The target was VapC45 PIN like domain-containing protein from Cyanophyceae, and the binder was an 87-residue helical minibinder. All structures and outcomes here are computed, not measured: each effect on binding was inferred from how a structure prediction model rated the interface.

Target sequence: MSEDTEIVFFIDRSLGKTHVVNALRNIGELVEIHDDHFNQATPDTDWLPVVASKGWIILTADKKIAHRRLEMMAVQNSGACMFVLVSGNLSGSEMASVFVQAVPSMKRFIAKTAAPFMAKIYKDGKVKAWK

Starting binder sequence: MSREELLERIARLLSRVRKAAMRSGDPEIREYNFQLAAAFIRWVFKGSAGRRAFRRAVRAFLRFLRRNKSGSRRIRRLLEEILRLAQ

In its modelled pose, the starting binder laid its first two helices against two target helical stretches, one around T45 to P49 and the other around R69 to S78. On binder helix 1, L7 packed on target L70, E8 and A11 packed on target M73, and the backbones of A11 and S15 hydrogen-bonded to target N77. On binder helix 2, F34, A38, F40, I41, V44 and F45 formed a mostly greasy face over target T45, P49, L70, A74 and V75, while R42 paired with the acidic target residue D46. Each candidate below was built on the parent, meaning the best design so far.

The first candidate combined L7M on helix 1 with F45V on helix 2. L7 had packed on target L70, and F45 on target T45, E71 and V75. With L7M and F45V, the binder was expected to bind much less tightly, and the parent was kept. The model settled on no reliable pose, so there were no new contacts to read. V45 is smaller than the phenylalanine it replaced, which may have left the target surface poorly covered.

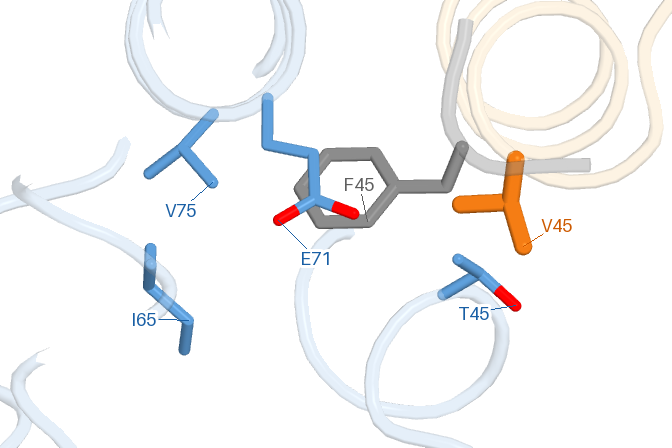
Close-up of F45V, with the old side chain in gray, the new one in orange and target residues T45, I65, E71 and V75 in blue. Throughout, dashed lines are the polar contacts of just the one model drawn; only those that persist from model to model count as bonds in the text.

The second candidate carried N33Y on helix 2 and R73P on helix 4. Neither N33 nor R73 had made a steady contact with the target. A quick pass on the pair suggested that it helped predicted binding, and both changes were carried forward. The Y33 side chain now hydrogen-bonded to the backbone of target N77, a plausible source of the gain. P73 still touched nothing on the target, so its share is unknown. Binder R12 also came near target R69, a pairing of like charges.

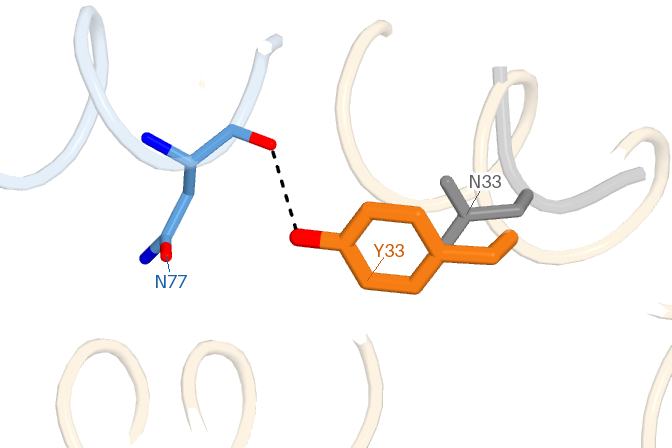
Close-up of N33Y beside target residue N77.

Next came L7W with A38L. In the parent, L7 packed on target L70, and the small A38 on helix 2 packed on target P49. Modelled in complex with the target, this variant was seemingly a far weaker binder, and neither change was kept. No trustworthy pose emerged. Both new side chains are larger than the old ones, so crowding is a reasonable inference, though the contacts cannot confirm it.

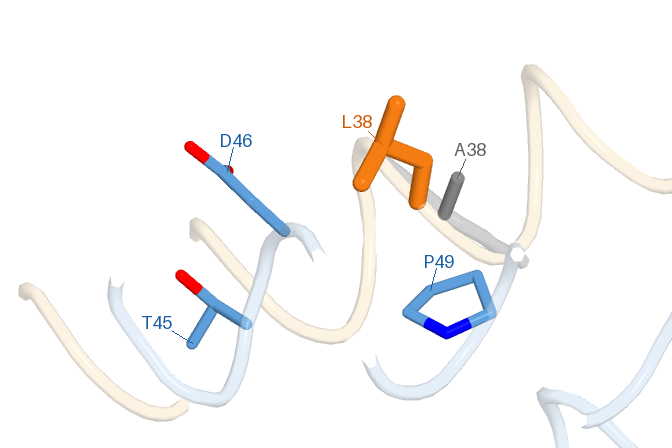
Close-up of A38L with target residues T45, D46 and P49.

Another candidate paired R18M, near the end of helix 1, with V44T on helix 2. R18 had packed on target P116, and V44 on target L70, E71 and A74. Introducing R18M and V44T gave a large predicted decline in binding, and the parent stood. The prediction again lacked a dependable pose. Threonine is close to valine in size but more polar, which may have suited the greasy surroundings of position 44 less well; the two effects cannot be separated.

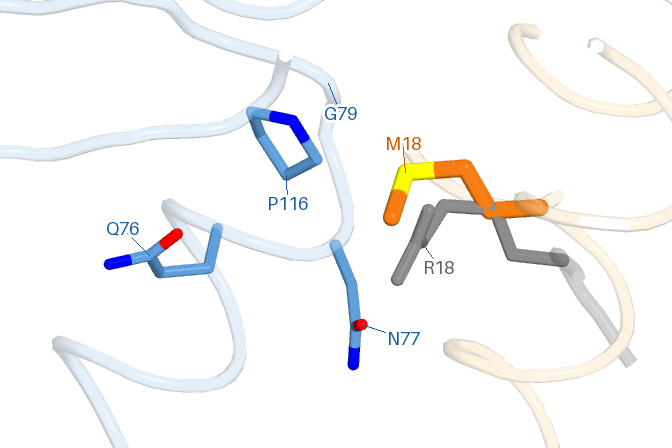
Close-up of R18M with target residues Q76, N77, G79 and P116.

The following candidate joined S15M on helix 1 to K46R on helix 2. S15 had only grazed target N77, and K46 had made slight contact with target P43, T45 and D46. Predicted affinity after S15M and K46R stood above that of the running best, and both changes were adopted. M15 packed on target Q76, N77 and P116, while R46 formed a salt bridge with target D46 and a hydrogen bond to target T45. Binder L14 also came to pack on N77. The longer, greasier side chain at 15 and the firmer charge pairing at 46 may both have contributed.

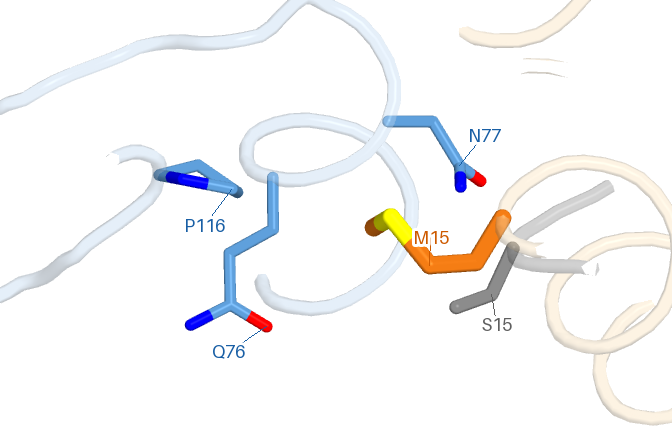
Close-up of S15M with target residues Q76, N77 and P116.

Y33F and F45M were then tried together. The Y33 side chain had been hydrogen-bonded to the backbone of target N77, and F45 had packed on target T45, I65, E71 and V75. Placed in the parent, Y33F and F45M shifted predicted binding strongly in the unfavorable direction, and both were dropped. F33, lacking the hydroxyl, lost the hydrogen bond and only brushed N77. M45 kept T45 and E71 but lost I65 and V75. Either loss could have mattered.

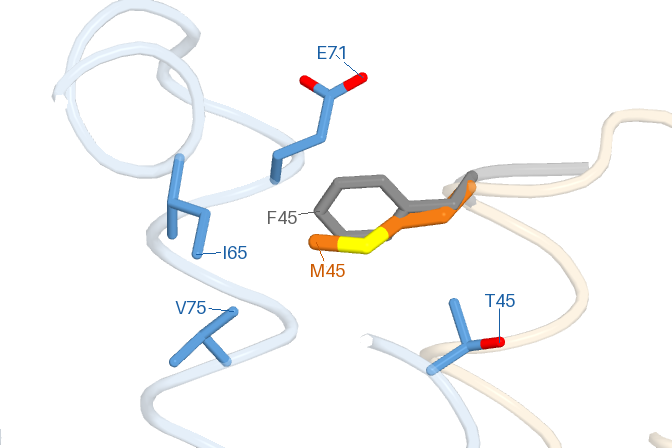
Close-up of F45M with target residues T45, I65, E71 and V75.

A triple candidate brought L7M and R12E on helix 1 together with I41L on helix 2. L7 had packed on target L70, R12 had sat near the like-charged target R69, and I41 had packed on target T45, A74 and V75. With L7M, R12E and I41L, the binder was expected to bind more tightly, and all three changes joined the parent. M7 still packed on L70, E12 packed on target M73, and L41 added target L48 and P49 to its earlier contacts. Removing the like charge at 12 probably helped, as may the wider contact at 41, but the trial did not isolate either.

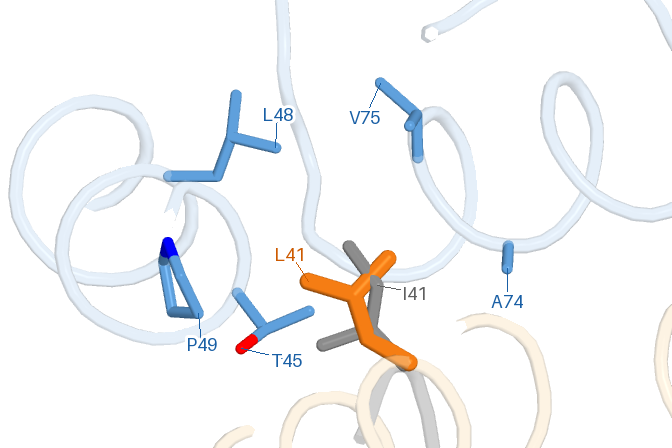
Close-up of I41L with target residues T45, L48, P49, A74 and V75.

The next candidate held R18V and F40Y. R18 had lightly touched target N77, G79, A115 and P116, and F40 on helix 2 had packed on target L70 and A74. A quick pass on the pair suggested serious harm to predicted binding, so the parent was retained. V18 packed on P116, but Y40 kept only A74. The added hydroxyl may have been unwelcome in a greasy spot, although the size of the drop exceeds what these contacts explain.

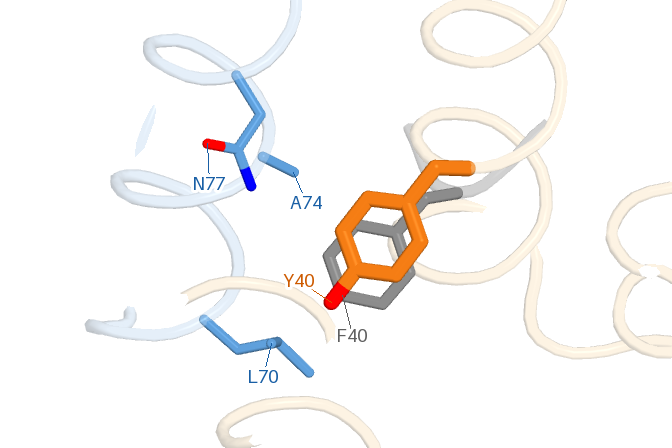
Close-up of F40Y with target residues L70, A74 and N77.

E12K and F45H came next. E12 had packed on target M73, and F45 on target T45, I65, E71 and V75. Modelled in complex with the target, this variant was seemingly a weaker binder, and it was set aside. K12 still packed on M73 but put a positive charge near target R69. H45 gained a hydrogen bond to E71 yet lost I65 and V75, and binder R46 lost its links to target T45 and D46. Unfavorable charge at 12 and reduced packing at 45 are both likely contributors.

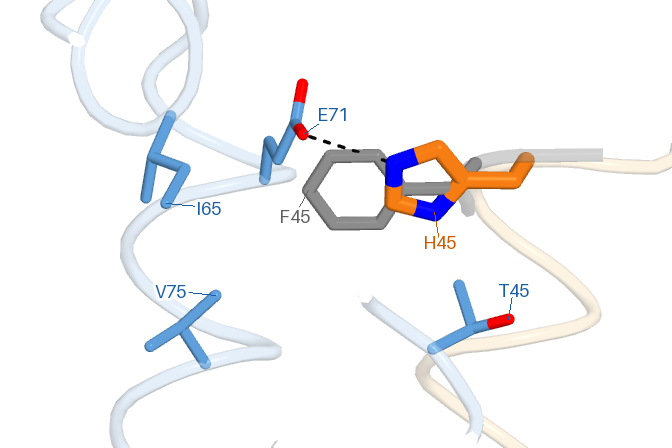
Close-up of F45H with target residues T45, I65, E71 and V75.

F40L was then combined with R46Y. F40 had packed on target L70 and A74; R46 had packed on target P43, hydrogen-bonded to T45 and paired with D46. Introducing F40L and R46Y gave a predicted decline in binding, and neither was kept. L40 lost L70, and Y46 merely skimmed P43 and T45. Tyrosine carries no positive charge to pair with D46, which probably cost something, as may the smaller side chain at 40.

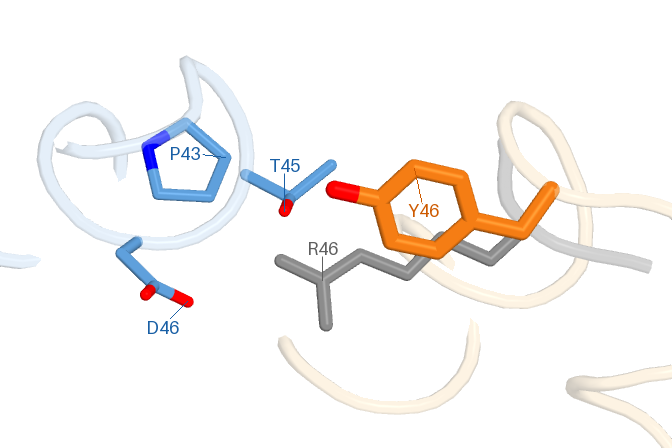
Close-up of R46Y with target residues P43, T45 and D46.

Another candidate joined L14Q on helix 1 to L41R on helix 2. L14 had packed on target N77, and L41 on target T45, L48, P49, A74 and V75. Predicted affinity after L14Q and L41R stood far below that of the running best, and the parent was unchanged. Q14 still packed on N77. R41 hydrogen-bonded to target S78 but lost T45, L48 and V75, which suggests that a charged side chain fitted this greasy patch poorly.

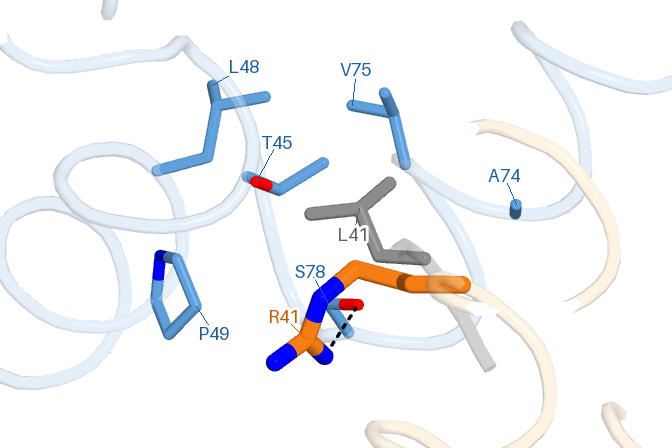
Close-up of L41R with target residues T45, L48, P49, A74, V75 and S78.

L14Q returned alongside F45E and R46P. L14 had packed on target N77, F45 on target T45, I65, E71 and V75, and R46 had held target T45 and D46 while packing on P43. Placed in the parent, the three changes shifted predicted binding unfavorably and were rejected. Q14 again kept N77, E45 kept only T45, and P46 made no steady contact. The loss of greasy packing at 45 and of positive charge at 46 offers a likely explanation.

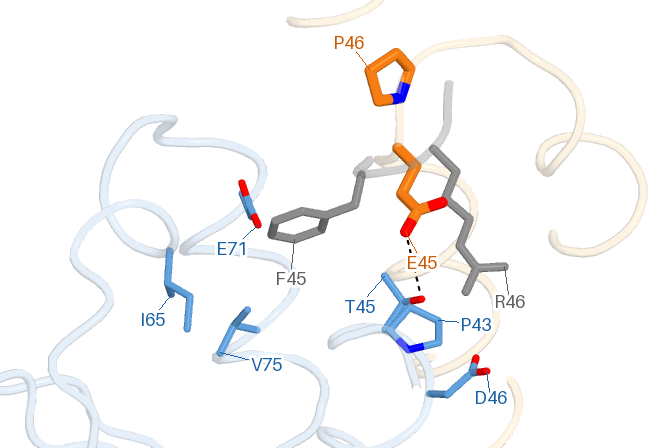
Close-up of F45E and R46P with target residues P43, T45, D46, I65, E71 and V75.

A further triple combined M15L, F45M and S70K. M15 had packed on target Q76, N77 and P116, F45 on target T45, I65, E71 and V75, and S70, in a binder loop, on nothing. With these changes, the binder was expected to bind much less tightly, and none was carried forward. L15 kept only a backbone hydrogen bond to N77, M45 again lost I65 and V75, and K70 remained clear of the target. Shorter reach at 15 and thinner coverage at 45 may both have hurt.

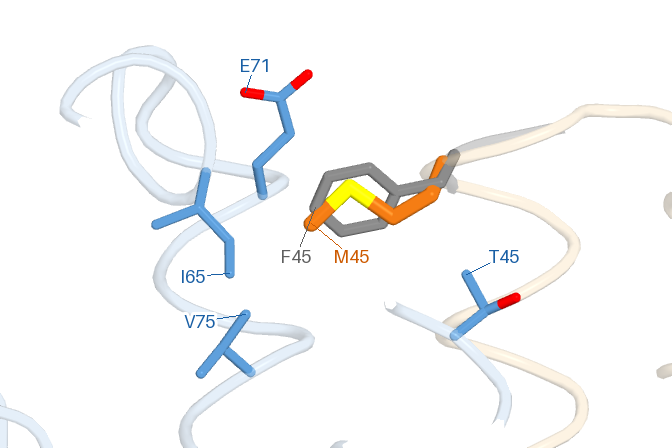
Close-up of F45M with target residues T45, I65, E71 and V75.

A11D and L14F placed two changes on helix 1. A11 had packed on target M73 while its backbone hydrogen-bonded to target N77, and L14 had packed on N77. A quick pass on the pair suggested a severe loss of predicted binding, and the parent stayed in place. No credible pose was available to show why. A larger, charged side chain at 11 may have been hard to accommodate beside M73, but the bulkier F14 could equally be responsible.

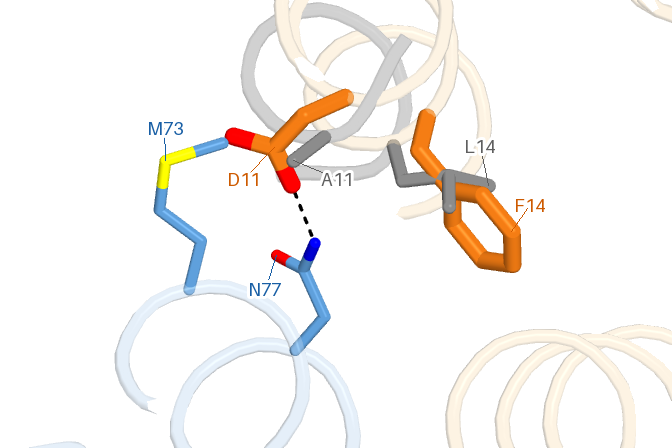
Close-up of A11D and L14F with target residues M73 and N77.

E8S was tested with R42W. E8 had packed on target L70 and M73, and R42 had formed a salt bridge with target D46. Modelled in complex with the target, this variant was seemingly a weaker binder, and the parent was kept. S8 made only marginal contact with L70 and M73, and W42 did little more with T45 and D46. The shorter side chain at 8 and the missing positive charge at 42 are both plausible causes.

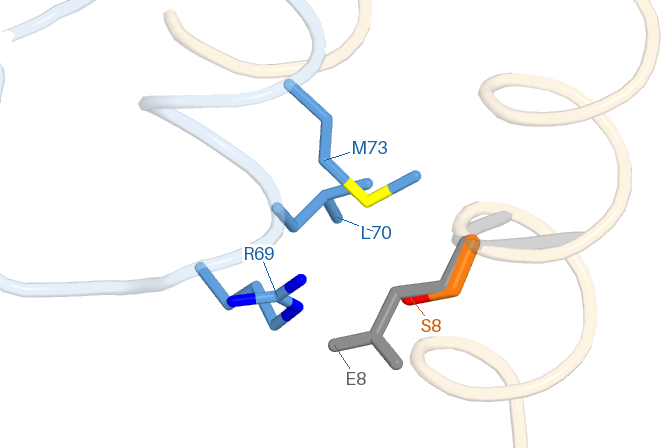
Close-up of E8S with target residues R69, L70 and M73.

The next candidate combined M7L, E8L and F45K. M7 had packed on target L70, E8 on target L70 and M73, and F45 on target T45, I65, E71 and V75. Introducing these changes gave a predicted decline in binding, and all three were discarded. L7 kept L70, while L8 packed on R69 and L70 but lost M73. K45 gained a salt bridge with target D44 and a side-chain hydrogen bond to the backbone of I65, yet lost its packing on I65, E71 and V75. Those polar gains apparently did not make up for the lost greasy contact.

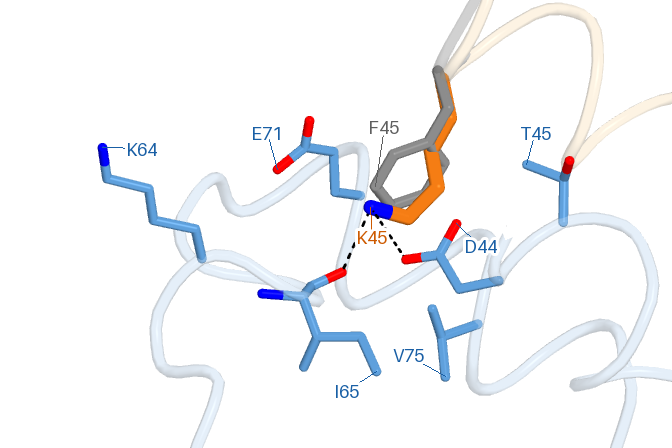
Close-up of F45K with target residues D44, T45, K64, I65, E71 and V75.

The best design overall was therefore the parent established by L7M, R12E and I41L, which also carried N33Y, R73P, S15M and K46R. Its predicted binding was far better than that of the starting design.

Final binder sequence: MSREELMERIAELLMRVRKAAMRSGDPEIREYYFQLAAAFLRWVFRGSAGRRAFRRAVRAFLRFLRRNKSGSPRIRRLLEEILRLAQ

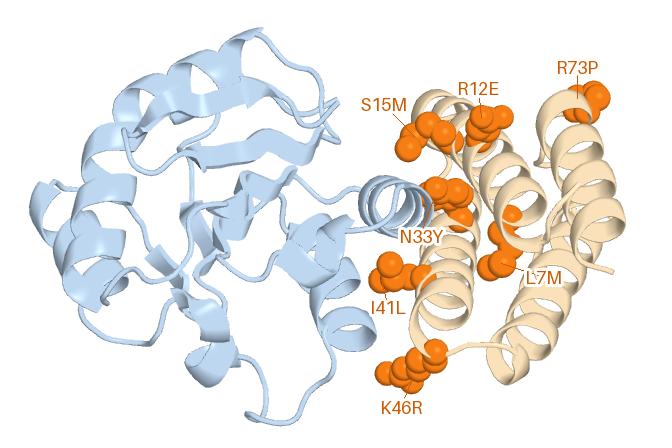
The whole final complex, with the target in pale blue, the binder in pale orange and the side chains that differ from the start as orange spheres.

Taken together, the predictions favor a greasy helix 2 face against target T45, P49, L70, A74 and V75. Binder position 45 favored phenylalanine: valine, methionine, histidine, glutamate and lysine all appeared in weaker candidates, though never alone. Position 41 favored leucine, with arginine a poor fit. Phenylalanine at 40 and valine at 44 also looked worth keeping, on thinner evidence.

Around that face, the predictions favor positive charge near target D46, with arginine at binder positions 42 and 46, and a side chain at 33 able to hydrogen-bond to the backbone of N77, as tyrosine did. On helix 1, methionine at 15 was favored for its reach across Q76, N77 and P116, and glutamate at 12 over a positive charge facing R69. Glutamate at 8, leucine at 14 and arginine at 18 are best left alone, and 11 and 38 kept small, though every test of these came with other changes. Methionine at 7 was compatible with the best design, but its own effect remains unresolved. Above all, the predictions advise against trading broad greasy packing for an isolated polar contact.